Editing a nanobody against a pilin gene-inverting protein

The starting design was a 122-residue nanobody set against a mostly helical face of the pilin gene-inverting protein from Alphaproteobacteria. All structures and outcomes here were computed, not measured.

Target: MLFEATGSYDSCLRRALAAAAIPFARVNPARARDFARATGRLAKTDAIDAQMLAAMARSLRPACTSTPSLEREALARLHKRRDQLVLMRKQERTRLVAIDDPIIIEDIEAHIAWLAKQIAEIERQISALIKASAQLTEDQTLLRSIPGIGPVAAATLSALMPELGCLSPKSVAAMAGLAPFNVDSGQFRGRRIIKGGRRRVREALYMAAVSAIRSAHRFAQIYKAMINAGKPAKVAIIAIARKILVTANAIIRDKKPFHP

Starting nanobody: QVQLQESGGGLVQAGGSLRLSCAASGSSFRFFVMGWYRQAPGKEREFVATIFLSGITIYADSVKGRFTISRDNAKNTVYLQMNSLKPEDTAVYYCAVDDGDDFDEDDEDDYWGQGTQVTVSS

In silico complex, binder last:
């Protein structure tokens, strides 16, 4: 992701420069636009003003000022490839439901087996990359302490939410598309804008929420209470996913493992 | 357009068993969440059981150990095996499914069946 290093501006770096009152001569339009969309400010694509830079600085902690490491960029690339392979496998499994021709079934099943092998290889490479980085290893250990977060979800959060630990609870939920609604009146506008950019994060957190409901009594009780109050099942799961995300943000921020 | 058809209800004596099923038609994708709910006369609809696409299950405390939810993903069908039935299990039983496995908080509406009557006599 060389673009982030050259024409890019890490949200953390912009905050440190704004907080230190240092003028920055170079601005990454893509990161600024992502921040503007997440905050509900749909700024012009050709300009970023000091007001938006100050808003970015206020939303993120000053300690979150570094450009993403080469290891985080490599992790993001590997995770993207894994997600592509998983999608291909899902598509083949869907086709298999409708097919009754034995020759075509055998062909599809062979392709699914090959995809499973490639997914496992990418997962091994992701694990090796994490183990080679002290920072990624620490983050993974902290994230996996949360009920429901396994290795895949933890890697997804690290790869696709570099802002984790750097945002307020409301802001982090909005960035992931899990905020309940009227965020644009306060902080972020954003379901539609964020939805396209962070879908994989939402999927990982949704799956983590289901796992947490199984593995932690308190999350099961929250689910049951919401369902009995008449909430749709997806609304209940999203509420738990949001709680998990806010917890993950605090754990990364504070560098302290989950405590019930 | 998703349509749900419950079946398997009826009259049974206390201690008996019934197996409900609910087939979803009109959709080509698997539902992330399938569940059973019930509504006794004069009472609000209450949760009975949920099964996720992964196979993870959650039960209301009042039915845990007596009821078993299961699903057949190839047929988009959810089942409720009800054992050791009690008169207080008498209700109209509804199945419900989400609108797909698109993980989007904008998906607020579940699809509901029309219900099947279960009556447990003393």
């Amino acid at each position: 992701m060389l673009f982030e290093a050259t024409g890019s501006y890490d949200s953390c770096l912009r905050r440190a420069l704004a907080a230190a009152a240092i003028p920055f001569a170079r601005v990454n339009p893509a990161r600024a636009r992502d921040f503007a969309r997440a905050t509900g400010r749909l700024a012009k694509t050709d300009a970023i003003d000091a007001q938006m830079l100050a808003a970015m600085a206020r939303s993120l902690r000053p300690a979150c000022t570094s450009t993403p490491s080469l290891e985080r960029e490599a992790l993001a690339r590997l995770h993207k490839r894994r997600d592509q392979l998983v999608l291909m496998r899902k598509q083949e499994r869907t086709r298999l439901v409708a097919i009754d021709d034995p020759i075509i079934i055998e062909d599809i099943e062979a392709h699914i087996a090959w995809l499973a092998k490639q997914i496992a290889e990418i997962e091994r490479q992701i694990s090796a990359l994490i183990k080679a980085s002290a920072q990624l290893t620490e983050d993974q250990t902290l994230l996996r302490s949360i009920p429901g977060i396994g290795p895949v979800a933890a890697a997804t959060l690290s790869a696709l939410m570099p802002e984790l630990g750097c945002l307020s609870p409301k802001s982090v939920a909005a960035m992931a598309g899990l905020a309940p609604f009227n965020v644009d009146s306060g902080q972020f506008r954003g379901r539609r804008i964020i939805k396209g950019g962070r879908r994989r994060v939402r999927e990982a957190l949704y799956m983590a929420a289901v796992s947490a409901i199984r593995s932690a009594h308190r999350f099961a009780q929250i689910y049951k209470a919401m369902i009995n109050a008449g909430k749709p099942a997806k609304v209940a799961i999203i509420a738990i996913a949001r709680k998990i995300l806010v917890t993950a943000n605090a754990i990364i921020r504070d560098k302290k493992p989950f405590h019930p | 357009q998703v349509q749900l058809q419950e079946s398997g209800g009826g009259l049974v004596q206390a201690g008996g068993s019934l197996r409900l099923s609910c087939a979803a038609s009109g959709s080509s994708f698997r539902f992330f969440v399938m569940g059973w709910y019930r509504q006794a006369p004069g009472k609000e609809r209450e949760f009975v059981a949920t099964i996720f696409l992964s196979g993870i299950t959650i039960y209301a405390d009042s039915v845990k150990g007596r009821f078993t939810i299961s699903r057949d993903n190839a047929k988009n069908t959810v089942y409720l095996q009800m054992n050791s039935l009690k008169p207080e299990d008498t209700a109209v039983y509804y199945c419900a499914v989400d609108d797909g496995d698109d993980f989007d908080e904008d998906d607020e509406d579940d699809y509901w069946g029309q219900g099947t009557q279960v009556t447990v006599s003393s």

Residues are numbered sequentially along each chain, without an antibody scheme. The binder's CDR2 laid Phe52, Ile56 and Ile58 across a patch formed by the target's Val210, Ile213, Arg214, Tyr223 and Ile237. Framework residues Tyr37 and Phe47 covered target Ile227, while the acidic CDR3 reached target Arg202 and Lys234.

Carrying R30K/S54Q/E105F, the first mutant was predicted to form a stronger interaction than the starting design. In CDR3, Glu105 had only grazed the target loop around Leu178, whereas Phe105 rested against target Ile238, a natural partner for a nonpolar ring. Lys30 made no lasting contact, and Gln54 stayed peripheral. The ring was the likeliest contributor, though it was not tested alone. This mutant became the working design.

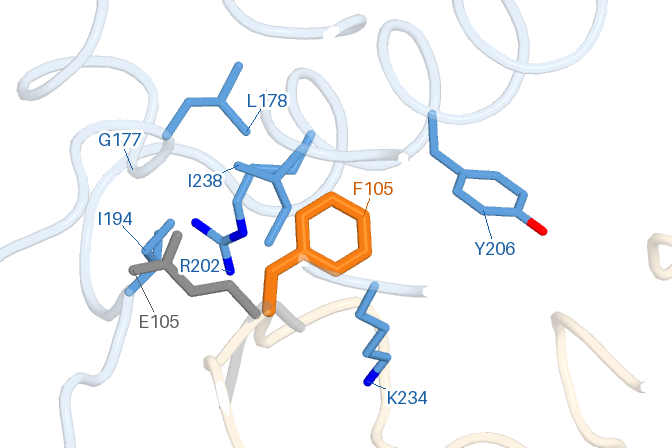
E105F near target Leu178, Arg202 and Ile238, with the old side chain gray, the new one orange and target residues blue. Only one of the repeated predictions is pictured each time, with dashes for its possible hydrogen bonds; the discussion ignores those that don't recur across predictions.

The next edits were I58L/D106N, and predicted binding improved. In the working design, Ile58 had touched target Ala220 and Lys224. Leu58 kept Lys224 and reached Ile213 and Tyr223, perhaps because leucine branches farther from the backbone, although Ile58 had made those same contacts at the start. Asn106, in CDR3, had no regular partner. Both edits were kept.

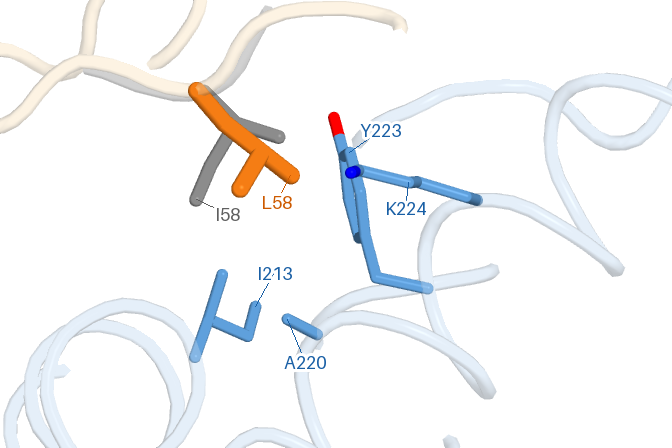
I58L among target Ile213, Ala220, Tyr223 and Lys224.

Following N106D, the target was expected to be bound about as well as by the working design. Neither residue held a lasting contact, and this reversal pointed to Leu58 as the source of the previous gain. Asn106 stayed.

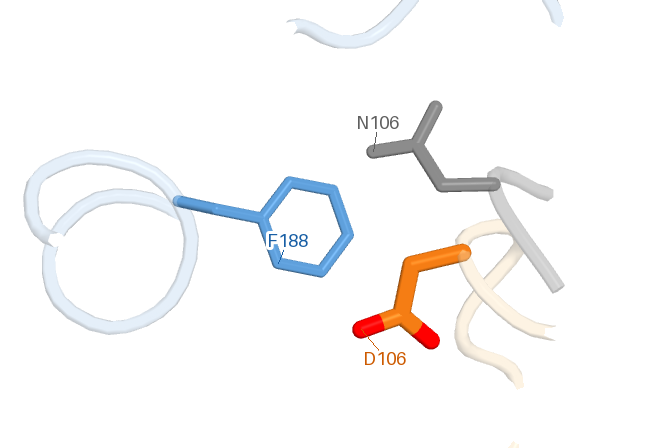
N106D shown with target Phe188.

F52R brought a large predicted loss of affinity. Phe52 had sat amid target Val210, Ile213, Tyr223 and Ile237, and the mutant could not be placed reliably. Burying a charge among those largely nonpolar side chains was probably costly. The edit was dropped.

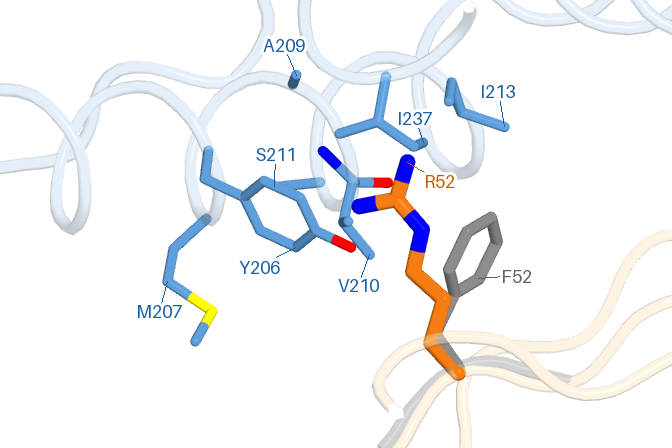
F52R overlaid on the earlier pose, near target Val210, Ile213 and Ile237.

Carrying D109I/D110G, the binder was predicted to attach far less firmly. In CDR3, Asp109 had only brushed target Pro232, but Asp110 had leaned on it and hydrogen-bonded to the backbone of Ala233. Glycine has no side chain to do either, which may explain why no dependable pose emerged, though D109I could also have contributed. Neither edit was kept.

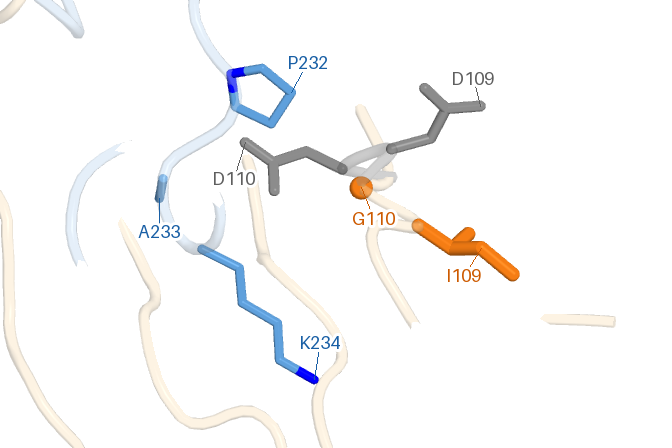
D109I/D110G overlaid on the earlier pose, beside target Pro232, Ala233 and Lys234.

With L58I/D109Y, the modelled interaction was far weaker than the working design's, and the binder's placement was uncertain. Isoleucine had been tolerated at 58 before, so suspicion fell on the bulky tyrosine, although Asp109's faint contact with target Pro232 offered little explanation. The mutant was set aside.

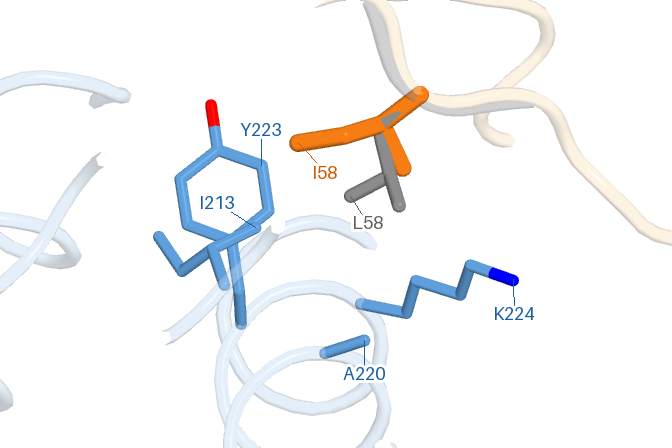
L58I overlaid on the earlier pose, near target Ile213, Tyr223 and Lys224.

Next came I56L/D110Q, and predicted binding declined sharply. Leu56 met target Val210 and Arg214 just as Ile56 had. Gln110 still touched target Pro232 but lacked the hydrogen bond to Ala233. Elsewhere, CDR3 gained new hydrogen bonds to target Lys234 while losing Asp99's salt bridge to it and Phe103's backbone bond to Arg202. Asp110 may have been steadying the loop, though its edit was not isolated. Both edits were discarded.

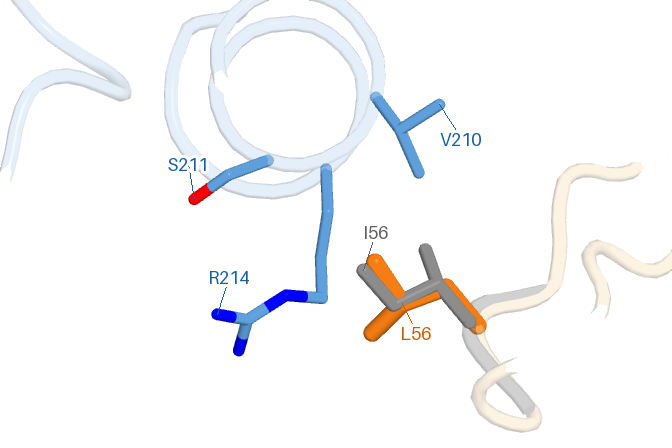
I56L beside target Val210, Ser211 and Arg214.

Following T50G/D98R, the target was expected to be bound much worse, and no convincing pose was found. Thr50 in CDR2 had only skimmed target Tyr223, while Asp98 in CDR3 had lain against Lys234. Arginine might have repelled that lysine, and glycine might have loosened CDR2. The working design stood.

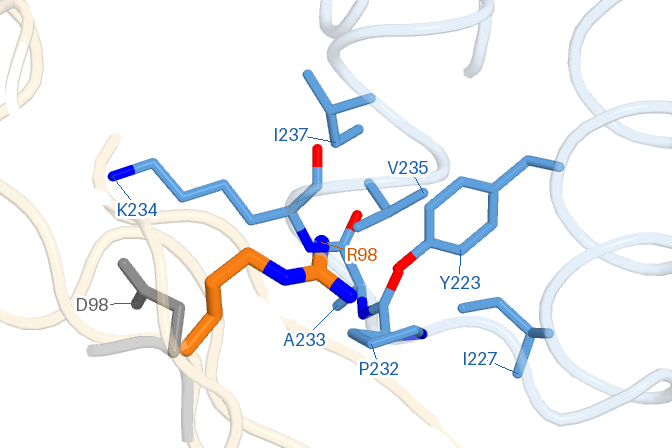
D98R overlaid on the earlier pose, near target Pro232, Ala233 and Lys234.

V33L/L58P/D99N registered as a large predicted drop in affinity, with no trustworthy placement. Each edit had a plausible cost. Leucine could have crowded CDR1's contact with target Ala233, proline could have distorted the strand facing Tyr223, and asparagine lacked the charge for Asp99's salt bridge to Lys234. None was retained.

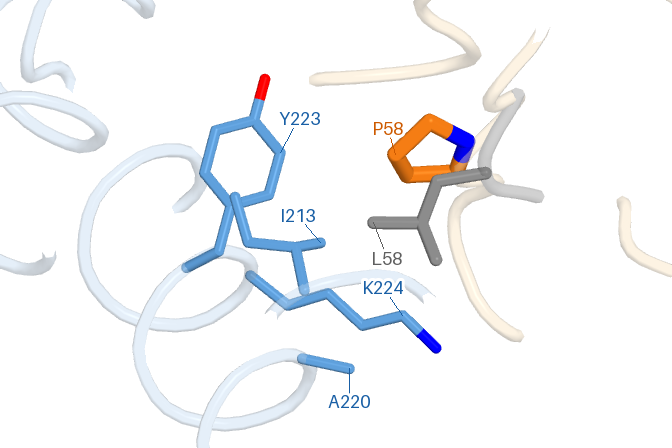
L58P with target Ile213, Ala220, Tyr223 and Lys224.

Carrying F52V/D98N, the binder was predicted to hold on far less firmly and had no settled pose. Valine was nonpolar but probably too small to span the target from Val210 to Ile237, and Asn98 removed a negative charge beside target Lys234. Either could have been responsible, and both were dropped.

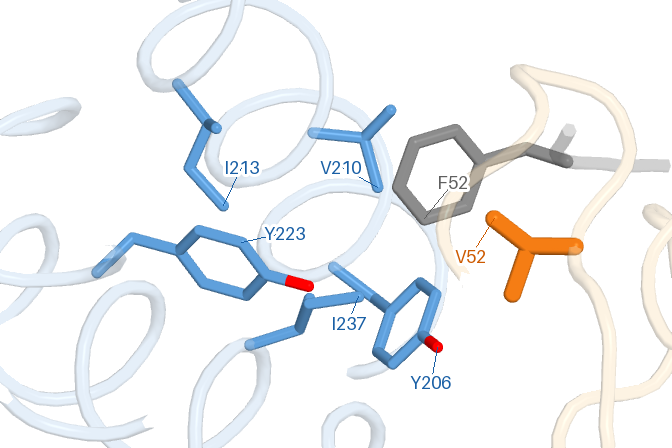
F52V among target Val210, Ile213, Tyr223 and Ile237.

With F32L alone, the binder formed a stronger modelled interaction than the working design. In CDR1, Phe32 had rested on target Tyr206. Leu32 kept that contact and added a backbone hydrogen bond to it. The binder's Leu53 also engaged Tyr206, and its Val33 reached target Ile237, suggesting that the smaller side chain let the loops settle closer. This became the working design.

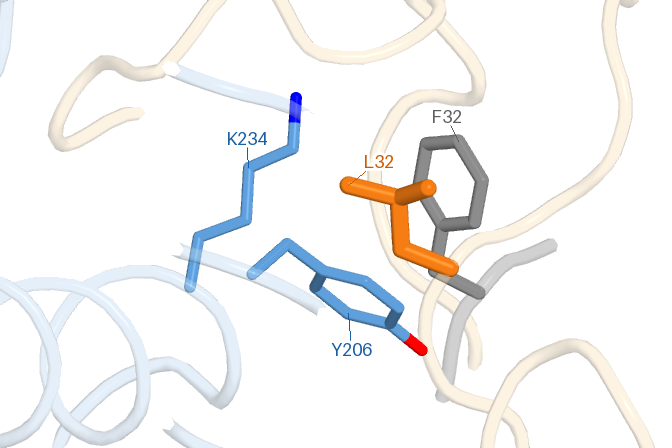
F32L with target Tyr206 and Lys234.

The edits F52Y/Y59L/D98Q followed, and predicted binding fell steeply, leaving the pose in doubt. They added a hydroxyl at the nonpolar patch and again removed the charge beside target Lys234. Tyr59 had bonded to target Lys224 through its backbone, which leucine could in principle also do. All were discarded.

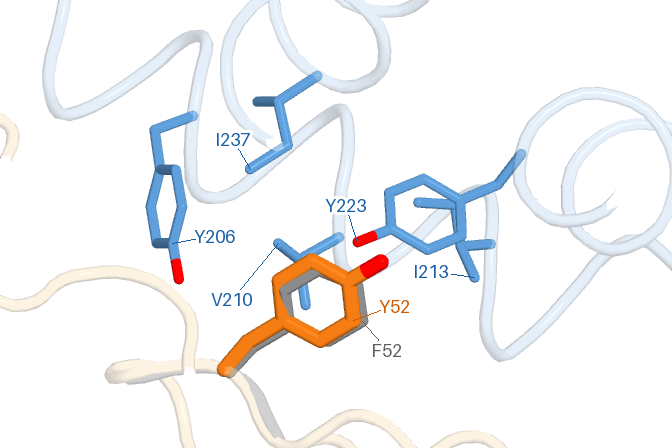
F52Y overlaid on the earlier pose, near target Val210, Tyr223 and Ile237.

Following F52Y by itself, the target was expected to be bound far worse, again without a reliable pose. One hydroxyl was thus enough for a large predicted loss, presumably because the pocket around target Ile213 and Ile237 offered it no room or no partner. Phe52 stayed.

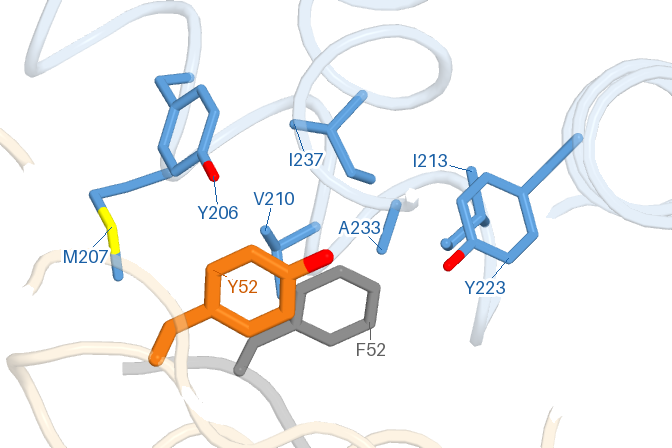
F52Y among target Val210, Ile213, Tyr223 and Ile237.

N106D, tried again now that Leu32 was present, left predicted affinity about the same. Asn106 had hovered near target Lys234 and Ile238, and Asp106 formed a salt bridge to Lys234. That lysine already had acidic neighbors, so another may have added little. Asn106 was retained.

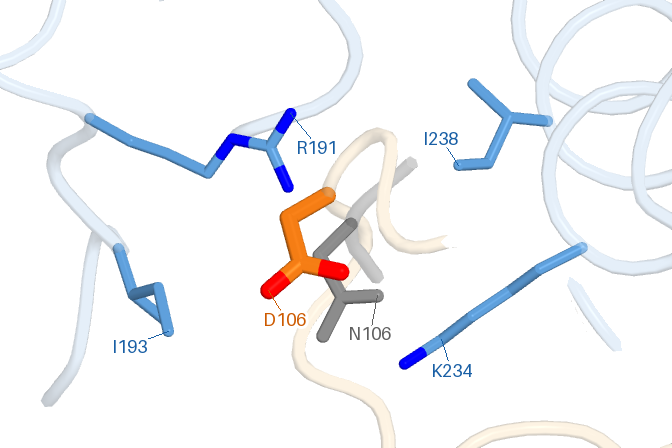
N106D near target Lys234 and Ile238.

Carrying D104E/D107N/E108M, the binder was predicted to attach more firmly. Asp104 had made a backbone bond to target Lys234, whereas the longer Glu104 formed a salt bridge with Arg202. Position 107, previously marginal, now bonded to Lys234 through its backbone. Glu108 had scarcely reached target Pro232, but Met108 lay along Lys234, Val235 and Ile238, a surface suited to a flexible nonpolar chain. The binder's Asp101 also paired with Lys234, while Phe105 lost contact with target Tyr206. The edits were kept together, their separate contributions unknown.

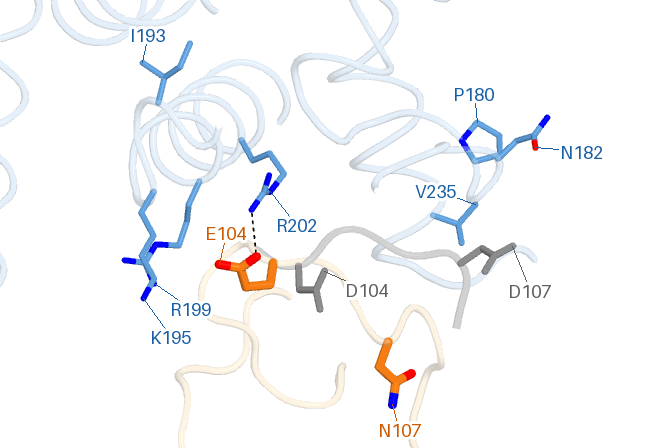
D104E and D107N with target Arg199, Arg202 and Val235.

That mutant was the best design overall. It carried R30K/F32L/S54Q/I58L/D104E/E105F/D106N/D107N/E108M, had a confidently modelled interface and was predicted to bind far better than the start.

Final nanobody: QVQLQESGGGLVQAGGSLRLSCAASGSSFKFLVMGWYRQAPGKEREFVATIFLQGITLYADSVKGRFTISRDNAKNTVYLQMNSLKPEDTAVYYCAVDDGDDFEFNNMDDYWGQGTQVTVSS

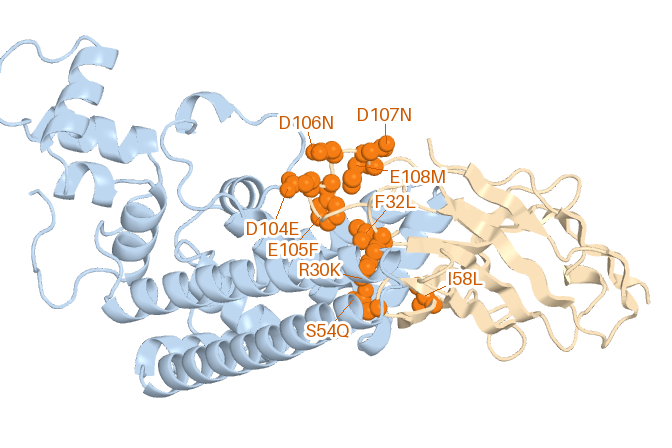
The whole final complex, with the target pale blue, the binder pale orange and side chains that differ from the start as orange spheres.

On this target, the predictions favored a closely fitted nonpolar center: binder Phe52 amid target Val210, Ile213, Tyr223 and Ile237, with Leu58 alongside and Leu32 against target Tyr206. The best design also covered target Ile227 with framework aromatics and Ile238 with Phe105 and Met108. Around these, it set acids against the target's bases, with Asp61 at Lys224, Asp98, Asp99 and Asp101 at Lys234, Asp102 at Arg199 and Glu104 at Arg202, while Asp110 held the backbone of target Ala233.

The clearest thing to avoid was a charge or hydroxyl at binder position 52. Replacing Asp98, Asp99, Asp109 or Asp110 also accompanied large predicted losses, though always alongside other edits. An extra acid at 106 earned nothing in the predictions, even when it made a salt bridge.